# Designing a minibinder against an NTF2 domain

The target was an NTF2 domain-containing protein from Spermatophyta.

Target sequence: MDPDALAKAFVELYYSTFDSNRAGLASLYQDGSMLTFEGQKIQGSQNIVAKLTSLPFQQCQHSITTVDCQPSGPAGGMLVFVSGNLQLAGEQHALKFSQIVLFRNSQLAIVCLLAFASGSPE

Starting binder sequence: DEEEFEKELEEYGLKELWEELEEAESDKEKVEILIKILEVLKEKTKNKKLKRILKRVIDLMRNSSRAEDIIDVIIFMVKDILMQ

The two are predicted to dock like this:
Amino acid sequence: MDPDALAKAFVELYYSTFDSNRAGLASLYQDGSMLTFEGQKIQGSQNIVAKLTSLPFQQCQHSITTVDCQPSGPAGGMLVFVSGNLQLAGEQHALKFSQIVLFRNSQLAIVCLLAFASGSPE
Amino acid sequence: DEEEFEKELEEYGLKELWEELEEAESDKEKVEILIKILEVLKEKTKNKKLKRILKRVIDLMRNSSRAEDIIDVIIFMVKDILMQ
């Protein structure tokens, strides 16, 4: 499977899991993973999932518009840019989101970062 | 390796911008300098996929009220690109 197809499949798995069973994201993060969210750096699968499940919304749907990827950094590393729309339950309009993901292939190290579009409440 | 990183900065013509980044006192200033660094990387790379990603990241940083939240992410990304 080519790198573009792998990145797209991972992104689809990530956001389908986020939207349907956010606690399940623990299996996609590692102990060394780092999430940057609202200026906070959160390290480790358990801490990251605890943060994401504590957010003040439960039902949401991500619609992915763009997935661009290319190898980056040490061997097996990958840079992925994701953009799309986020619909929160009870909100009138979808929000635009963007995410920068950096993978480390020291056997499955995943660095996942979350950023939201300008002018959107978080 | 810091010695190799300094060499890559010189090859990309980024040494002065990187020094400005290290001396920046506010997050807003860091965002502005990082955008300049990203523009240089975008102009110099021959990798079309990377160029497109850099354009999208630059657009994100210019247009997002939350660009300051991702400063460290962008620094990490730049280091990855330079040390590839």
């Amino acid at each position: 499977m080519d790198p573009d197809a792998l990145a797209k499949a991972f992104v689809e798995l990530y956001y389908s899991t986020f939207d349907s069973n956010r606690a399940g994201l623990a299996s996609l993060y590692q102990d060394g993973s780092m999430l940057t969210f609202e200026g906070q750096k959160i390290q480790g699968s358990q801490n990251i999932v605890a943060k994401l499940t504590s957010l003040p919304f439960q039902q949401c749907q991500h619609s992915i518009t763009t997935v661009d990827c290319q190898p980056s950094g040490p061997a097996g590393g990958m840079l992925v840019f994701v953009s799309g729309n986020l619909q929160l339950a009870g909100e009138q309009h979808a929000l635009k989101f963007s995410q920068i993901v950096l993978f480390r292939n020291s056997q499955l190290a995943i660095v996942c970062l979350l950023a939201f579009a300008s002018g959107s409440p978080e | 390796d810091e010695e190799e990183f300094e060499k890559e900065l010189e090859e990309y013509g980024l040494k002065e911008l990187w020094e400005e980044l290290e001396e920046a006192e506010s997050d807003k200033e860091k965002v502005e300098i990082l955008i300049k660094i990203l523009e240089v990387l975008k102009e110099k790379t021959k990798n079309k996929k990377l160029k497109r990603i850099l354009k999208r990241v630059i657009d994100l940083m210019r247009n997002s009220s939350r660009a300051e939240d991702i400063i460290d992410v962008i620094i990490f990304m730049v280091k990855d690109i330079l040390m590839q």

All structures and outcomes were computed predictions, and none was confirmed by experiment.

## 1. Lysine 49 to arginine

With binder lysine 49 mutated to arginine, affinity for the target was predicted to increase. The lysine, in helix 4, had formed a salt bridge with target Asp4. Arginine kept it, hydrogen-bonded to the backbone of target Cys69 and lay against target Gln70, probably because its broad guanidinium group could engage several partners at once. This candidate became the current lead.

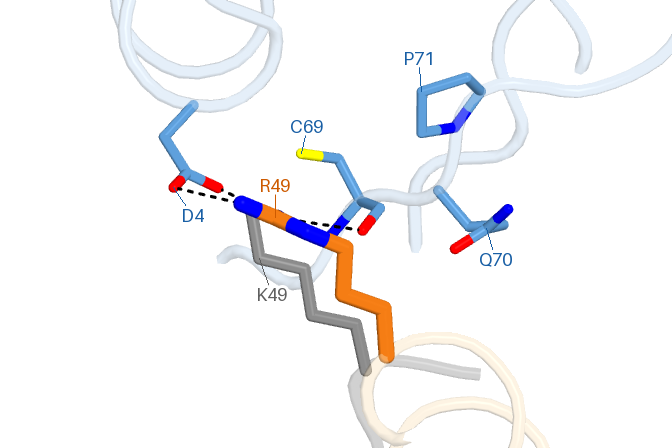
Binder lysine 49 (gray) to arginine (orange), with target Asp4, Cys69, Gln70 and Pro71 in blue. Here and below, any dashes link polar atoms that lie close in one sampled model; the text counts only contacts that most of the models share.

## 2. Arginine 52 to histidine and serine 65 to lysine

When arginine 52 was changed to histidine and serine 65 to lysine, predicted recognition of the target deteriorated. In helix 4, His52 still touched target Asp68 but lost the salt bridge, as expected of a shorter, mostly neutral side chain. The binder's loop gained a contact between Lys65 and target Glu122. The missing charge pair was a plausible cause, although neither mutation was tested alone.

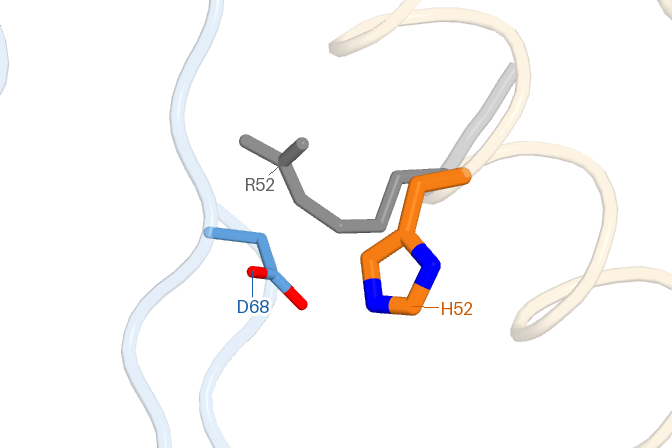
Binder arginine 52 to histidine, beside target Asp68.

## 3. Serine 64 to threonine and aspartate 80 to asparagine

Per the model, serine 64 to threonine with aspartate 80 to asparagine probably lowered affinity. Binder loop position 64 only grazed the target with either side chain. In helix 5, Asn80 retained the hydrogen bond to target Ser72 but gave up the salt bridge to target Arg104. This suggested that the charge mattered, though the loop mutation could have contributed.

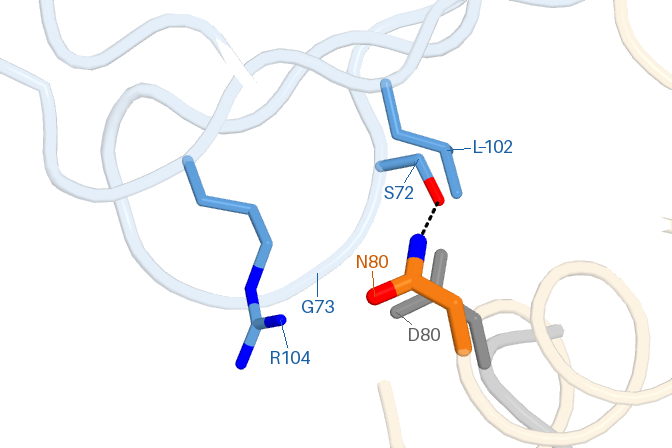
Binder aspartate 80 to asparagine, with target Ser72, Gly73, Leu102 and Arg104.

## 4. Arginine 49 to methionine

The arginine 49 to methionine variant was predicted to bind worse than the current lead. Methionine rested against target Asp68, abandoning arginine's contacts with target Asp4, Cys69 and Gln70. A long, flexible side chain was apparently insufficient here without a positive charge or hydrogen-bond donors.

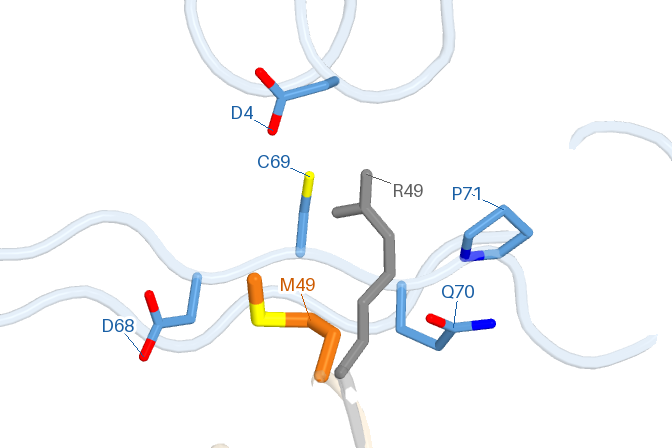
Binder arginine 49 to methionine, with target Asp4, Asp68, Cys69 and Gln70.

## 5. Leucine 50 to phenylalanine

With leucine 50 mutated to phenylalanine, affinity was expected to stay about level. The leucine, in helix 4, had only brushed target Gln70 and Leu79, whereas the larger ring settled against both and reached target Ser72. The added contact brought no evident benefit, and the current lead kept Leu50.

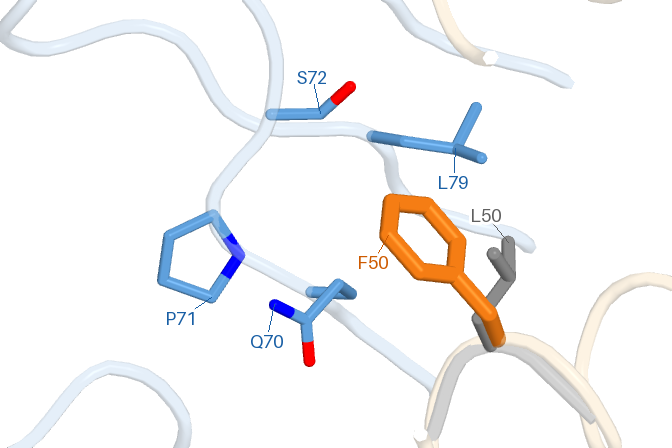
Binder leucine 50 to phenylalanine, with target Gln70, Pro71, Ser72 and Leu79.

## 6. Arginine 56 to isoleucine and aspartate 80 to methionine

Once arginine 56 was changed to isoleucine and aspartate 80 to methionine, modelled recognition deteriorated. The old side chains had tied helices 4 and 5 to target Asp68 and Arg104, respectively, through salt bridges. The binder now adopted a different pose, with Met80 among target Phe10, Leu13, Tyr14 and Leu28. The charge pairs may therefore have helped specify where it docked.

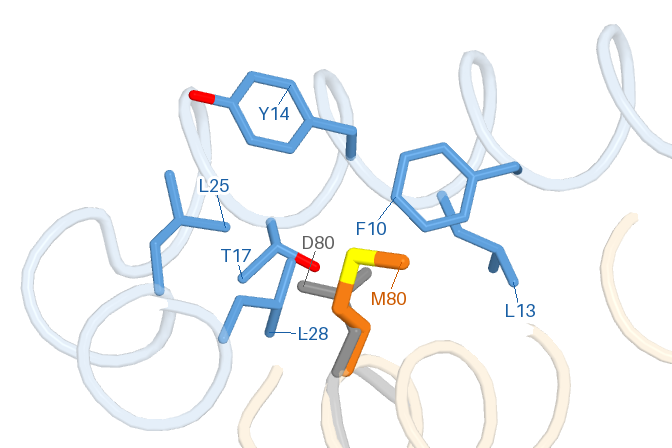
Binder aspartate 80 to methionine, with the old binder laid onto the new pose near target Phe10, Leu13, Tyr14 and Leu28.

## 7. Arginine 66 to lysine

According to the model, arginine 66 to lysine probably made little difference to affinity. Arg66, in a binder loop, had formed a salt bridge with target Glu38, while lysine merely skimmed target Ser118. That bridge thus seemed dispensable, but the mutation offered no gain and was not kept.

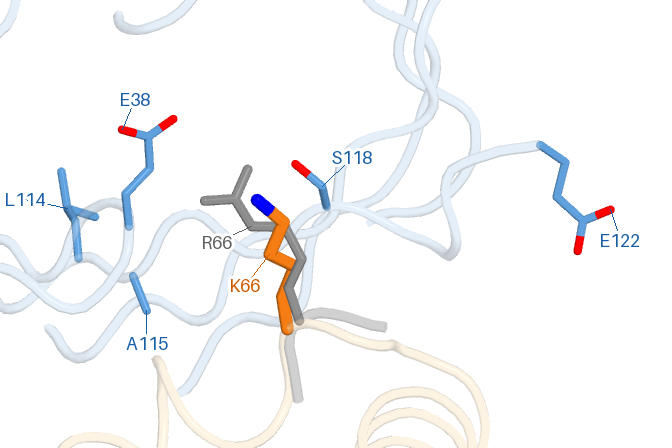
Binder arginine 66 to lysine, with target Glu38, Leu114, Ser118 and Glu122.

## 8. Arginine 66 to methionine and aspartate 72 to glutamate

The variant combining arginine 66 to methionine with aspartate 72 to glutamate was predicted to bind worse. Binder Met66 touched target Glu38 without a salt bridge, and Glu72 in helix 5 preserved the bridge to target Lys41. Because candidate 7 had lost the Glu38 bridge at no clear cost, these contacts did not explain the decline.

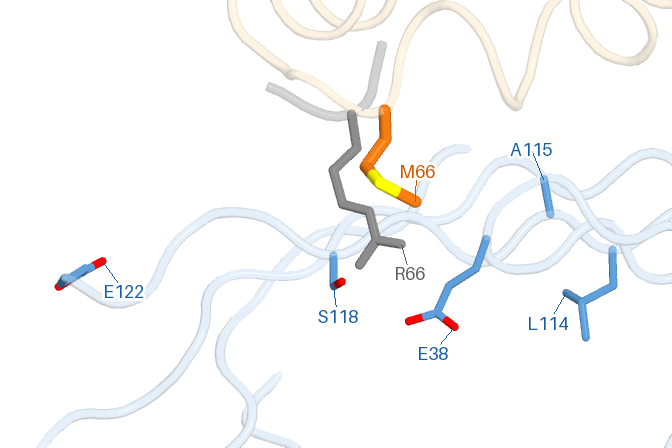
Binder arginine 66 to methionine, with target Glu38, Leu114, Ala115 and Glu122.

## 9. Isoleucine 53 to aspartate and arginine 56 to isoleucine

With isoleucine 53 mutated to aspartate and arginine 56 to isoleucine, predicted affinity fell steeply. The binder could no longer be placed reliably, so its new contacts were unknown. In the current lead, Ile53 of helix 4 lay across target strand residues Asp68, Cys69, Gln70 and Leu79, and binder Arg56 paired with Asp68. Bringing a carboxylate to this partly hydrophobic, partly acidic patch while removing a positive charge was probably unfavorable on both counts.

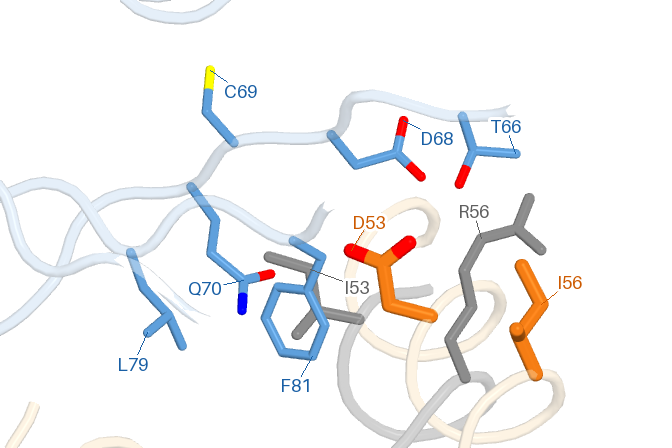
Binder isoleucine 53 to aspartate and arginine 56 to isoleucine, with target Thr66, Asp68, Leu79 and Phe81.

## 10. Aspartate 69 to tyrosine and methionine 77 to tryptophan

When aspartate 69 was changed to tyrosine and methionine 77 to tryptophan, computed recognition worsened. In helix 5, Tyr69 stayed against target Glu38 but left Gly39, and Trp77 met target Leu79 as methionine had. Contacts shifted elsewhere, with binder Asn47 losing its hydrogen bond to target Gln70 and binder Leu50 gaining one. The bulky rings may have disturbed how the helices sat.

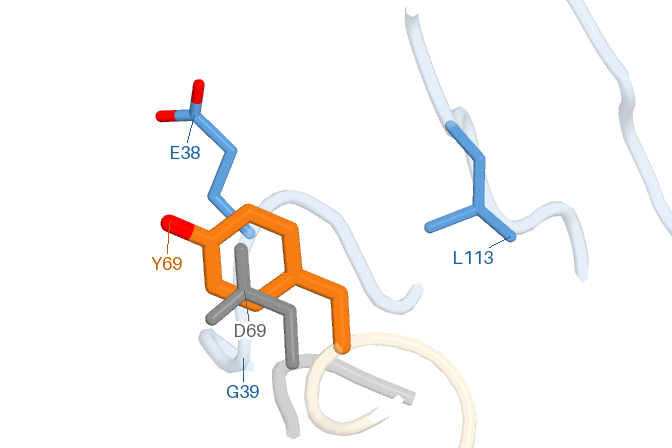
Binder aspartate 69 to tyrosine, with target Glu38, Gly39 and Leu113.

## 11. Leucine 60 to methionine

Per the model, leucine 60 to methionine probably left affinity much as it was. This helix 4 position kept its contacts with target Ser98 and Leu114 and added target Phe81. Either hydrophobic side chain appeared to suit these strands, and the current lead retained leucine.

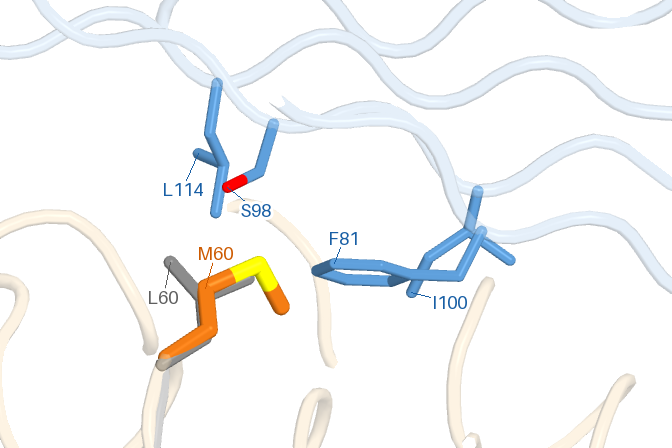
Binder leucine 60 to methionine, with target Phe81, Ser98, Ile100 and Leu114.

## 12. Isoleucine 53 to tyrosine and serine 65 to aspartate

The variant carrying isoleucine 53 to tyrosine and serine 65 to aspartate was predicted to bind about as well as the current lead. Binder Tyr53 left target Asp68 and extended to Val80 and Phe81, while binder Val57 lost contact with Phe81. Binder Asp65 found no lasting partner. The target's strands seemed able to accommodate an aromatic ring, but neither mutation was adopted.

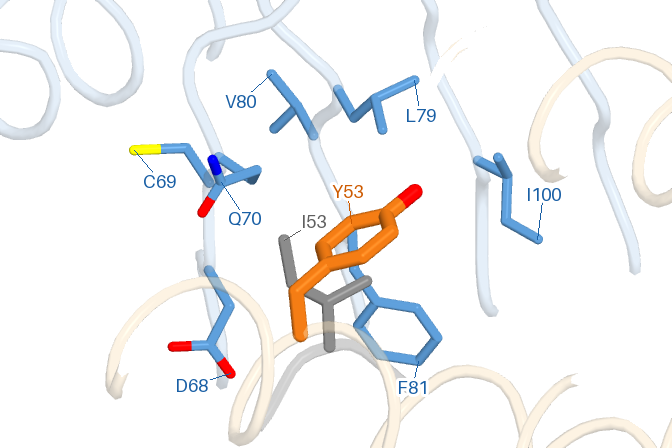
Binder isoleucine 53 to tyrosine, with target Asp68, Cys69, Gln70, Leu79, Val80 and Phe81.

## 13. Arginine 49 to leucine

With arginine 49 mutated to leucine, affinity was predicted to decrease sharply. Leucine still touched target Gln70 but could supply neither the salt bridge to target Asp4 nor the hydrogen bond to target Cys69. As with methionine, a nonpolar side chain seemed poorly matched to these polar partners, although the contacts did not show why leucine cost more.

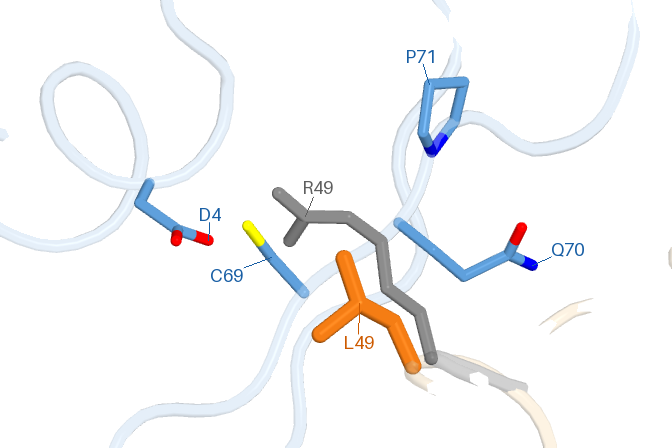
Binder arginine 49 to leucine, with target Asp4, Cys69, Gln70 and Pro71.

## 14. Arginine 49 to lysine and aspartate 69 to glutamate

When arginine 49 was returned to lysine and aspartate 69 changed to glutamate, predicted recognition deteriorated. Binder Lys49 held the bridge to target Asp4 but lost target Cys69 and Gln70. Binder Glu69 touched target Glu38 and Gly39 just as aspartate had. Given candidate 1, the return to lysine was the likelier cause.

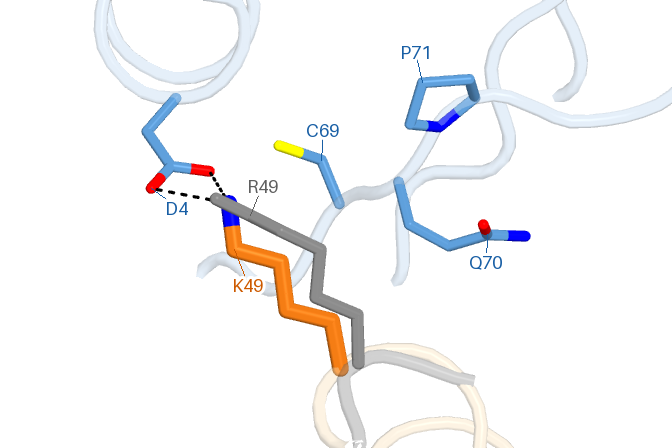
Binder arginine 49 to lysine, with target Asp4, Cys69, Gln70 and Pro71.

## 15. Serine 65 to aspartate

In the model, serine 65 to aspartate alone had little effect on affinity. Neither side chain at this binder loop position made persistent contact with the target, and serine was retained. The result also suggested that Tyr53 had been tolerated in candidate 12 without help from Asp65.

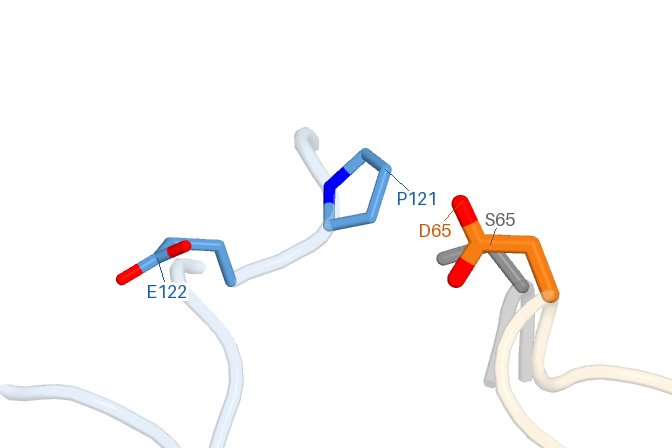
Binder serine 65 to aspartate, with target Pro121 and Glu122.

## 16. Arginine 49 to lysine and leucine 50 to phenylalanine

The variant pairing arginine 49 to lysine with leucine 50 to phenylalanine was predicted to bind far worse. Lysine kept only the bridge to target Asp4, phenylalanine leaned on target Gln70 and Leu79, and binder Asp80 lost its hydrogen bond to target Ser72. Phe50 had been neutral beside Arg49, so the size of the drop suggested that its effect depended on its neighbor.

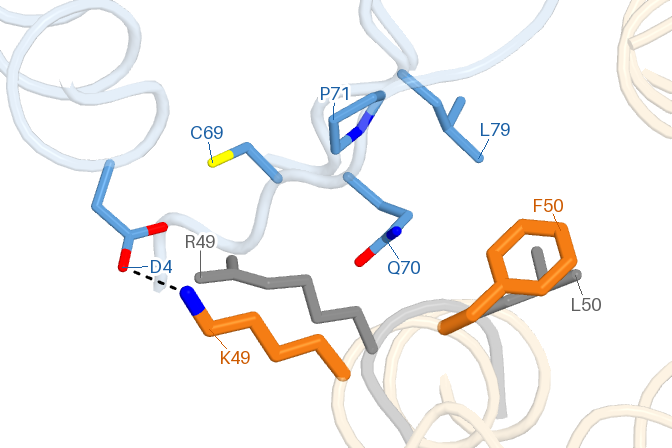
Binder arginine 49 to lysine and leucine 50 to phenylalanine, with target Asp4, Cys69, Gln70 and Leu79.

## 17. Arginine 52 to tyrosine

With arginine 52 mutated to tyrosine, expected affinity decreased greatly. The ring lay against target Asp68 without replacing the salt bridge, and binder Arg49 lost its hydrogen bond to target Cys69. The same losses had accompanied histidine in candidate 2, strengthening the inference that position 52 needed a positive charge.

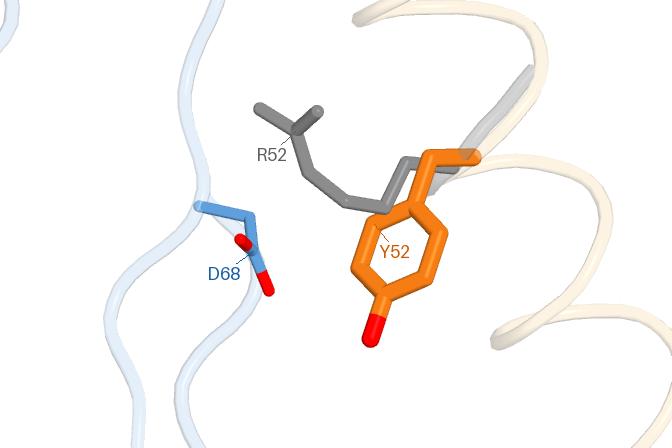
Binder arginine 52 to tyrosine, beside target Asp68.

## 18. Leucine 50 to arginine

Once leucine 50 was changed to arginine, modelled recognition deteriorated severely. Arginine made only glancing contact with target Gln70 and Pro71, leucine's light touch on target Leu79 disappeared, and binder Arg49 lost its bond to target Cys69. An added positive charge may have unsettled Arg49, but such modest contact changes did not fully explain the penalty.

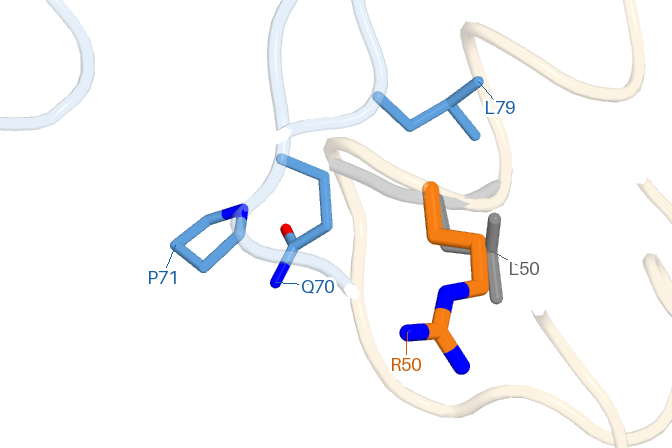
Binder leucine 50 to arginine, with target Gln70, Pro71 and Leu79.

## 19. Aspartate 69 to glutamate and phenylalanine 76 to glutamate

Per the model, aspartate 69 to glutamate with phenylalanine 76 to glutamate probably boosted affinity greatly. In helix 5, Glu69 hydrogen-bonded to the backbone of target Gly39. Binder Glu76 formed a salt bridge with target Arg104 and still touched Ile110, while binder Met77 took over the ring's contact with target Leu102. Binder Arg66 moved from target Glu38 to the backbone of Ala115, and binder Arg49 lost its bond to target Cys69, which was evidently not essential.

The new charge pair was an attractive explanation, since Glu69 had not rescued candidate 14, but neither mutation was tested alone. Both were carried forward.

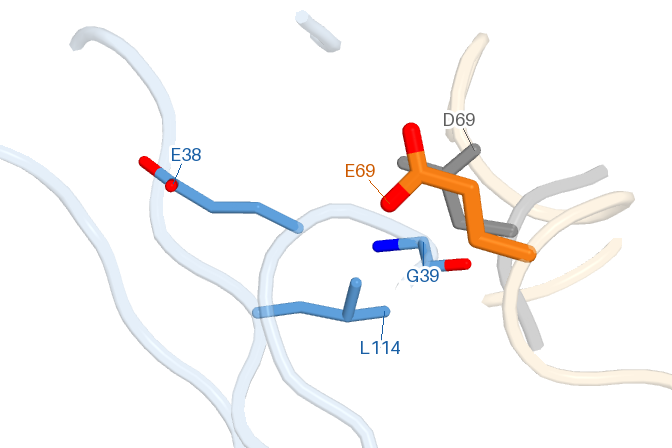
Binder aspartate 69 to glutamate, with target Glu38, Gly39 and Leu114.

## What the predictions favored

The best design was candidate 19, predicted to bind far better than the start. It carried lysine 49 to arginine, aspartate 69 to glutamate and phenylalanine 76 to glutamate.

Final binder sequence: DEEEFEKELEEYGLKELWEELEEAESDKEKVEILIKILEVLKEKTKNKRLKRILKRVIDLMRNSSRAEEIIDVIIEMVKDILMQ

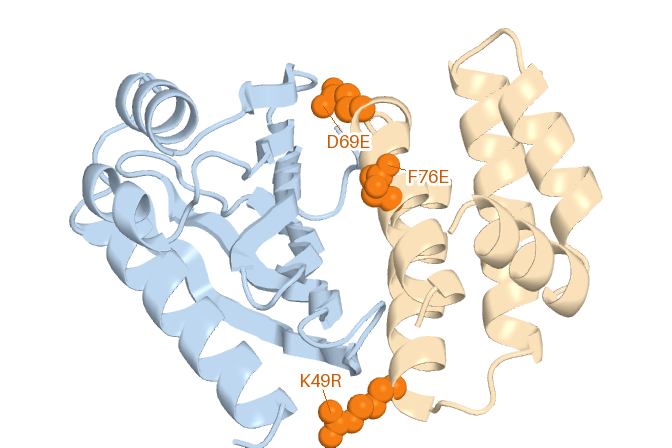
The final complex, with the target in pale blue, the binder in pale orange and side chains that differ from the start as orange spheres.

The predictions favored a hydrophobic center flanked by complementary charges. On binder helix 4, this meant arginine at position 49 for target Asp4, and arginines at 52 and 56 for target Asp68. On helix 5, it meant acidic side chains: Glu76 and Asp80 for target Arg104, Asp72 for target Lys41, and Glu69 for the backbone of target Gly39. Among these, the evidence was firmest for positions 49 and 52, which were mutated singly.

Between the charges, binder Ile53, Val57, Leu60, Ile70, Val73 and Met77 covered the target's strands around Leu79, Phe81, Ile100, Leu102 and Leu114. Tyrosine at binder position 53 and methionine at 60 were tolerated without benefit, as were aspartate at 65 and lysine at 66 in the loop.

The predictions argued against replacing binder Arg49, even with lysine, removing the charge at 52, or placing arginine at 50. Paired mutations also cautioned against uncharged residues at 56 and 80, aspartate at 53, and large aromatic rings at 69 and 77. Matching the target's charges and backbone groups was generally favored over adding bulk.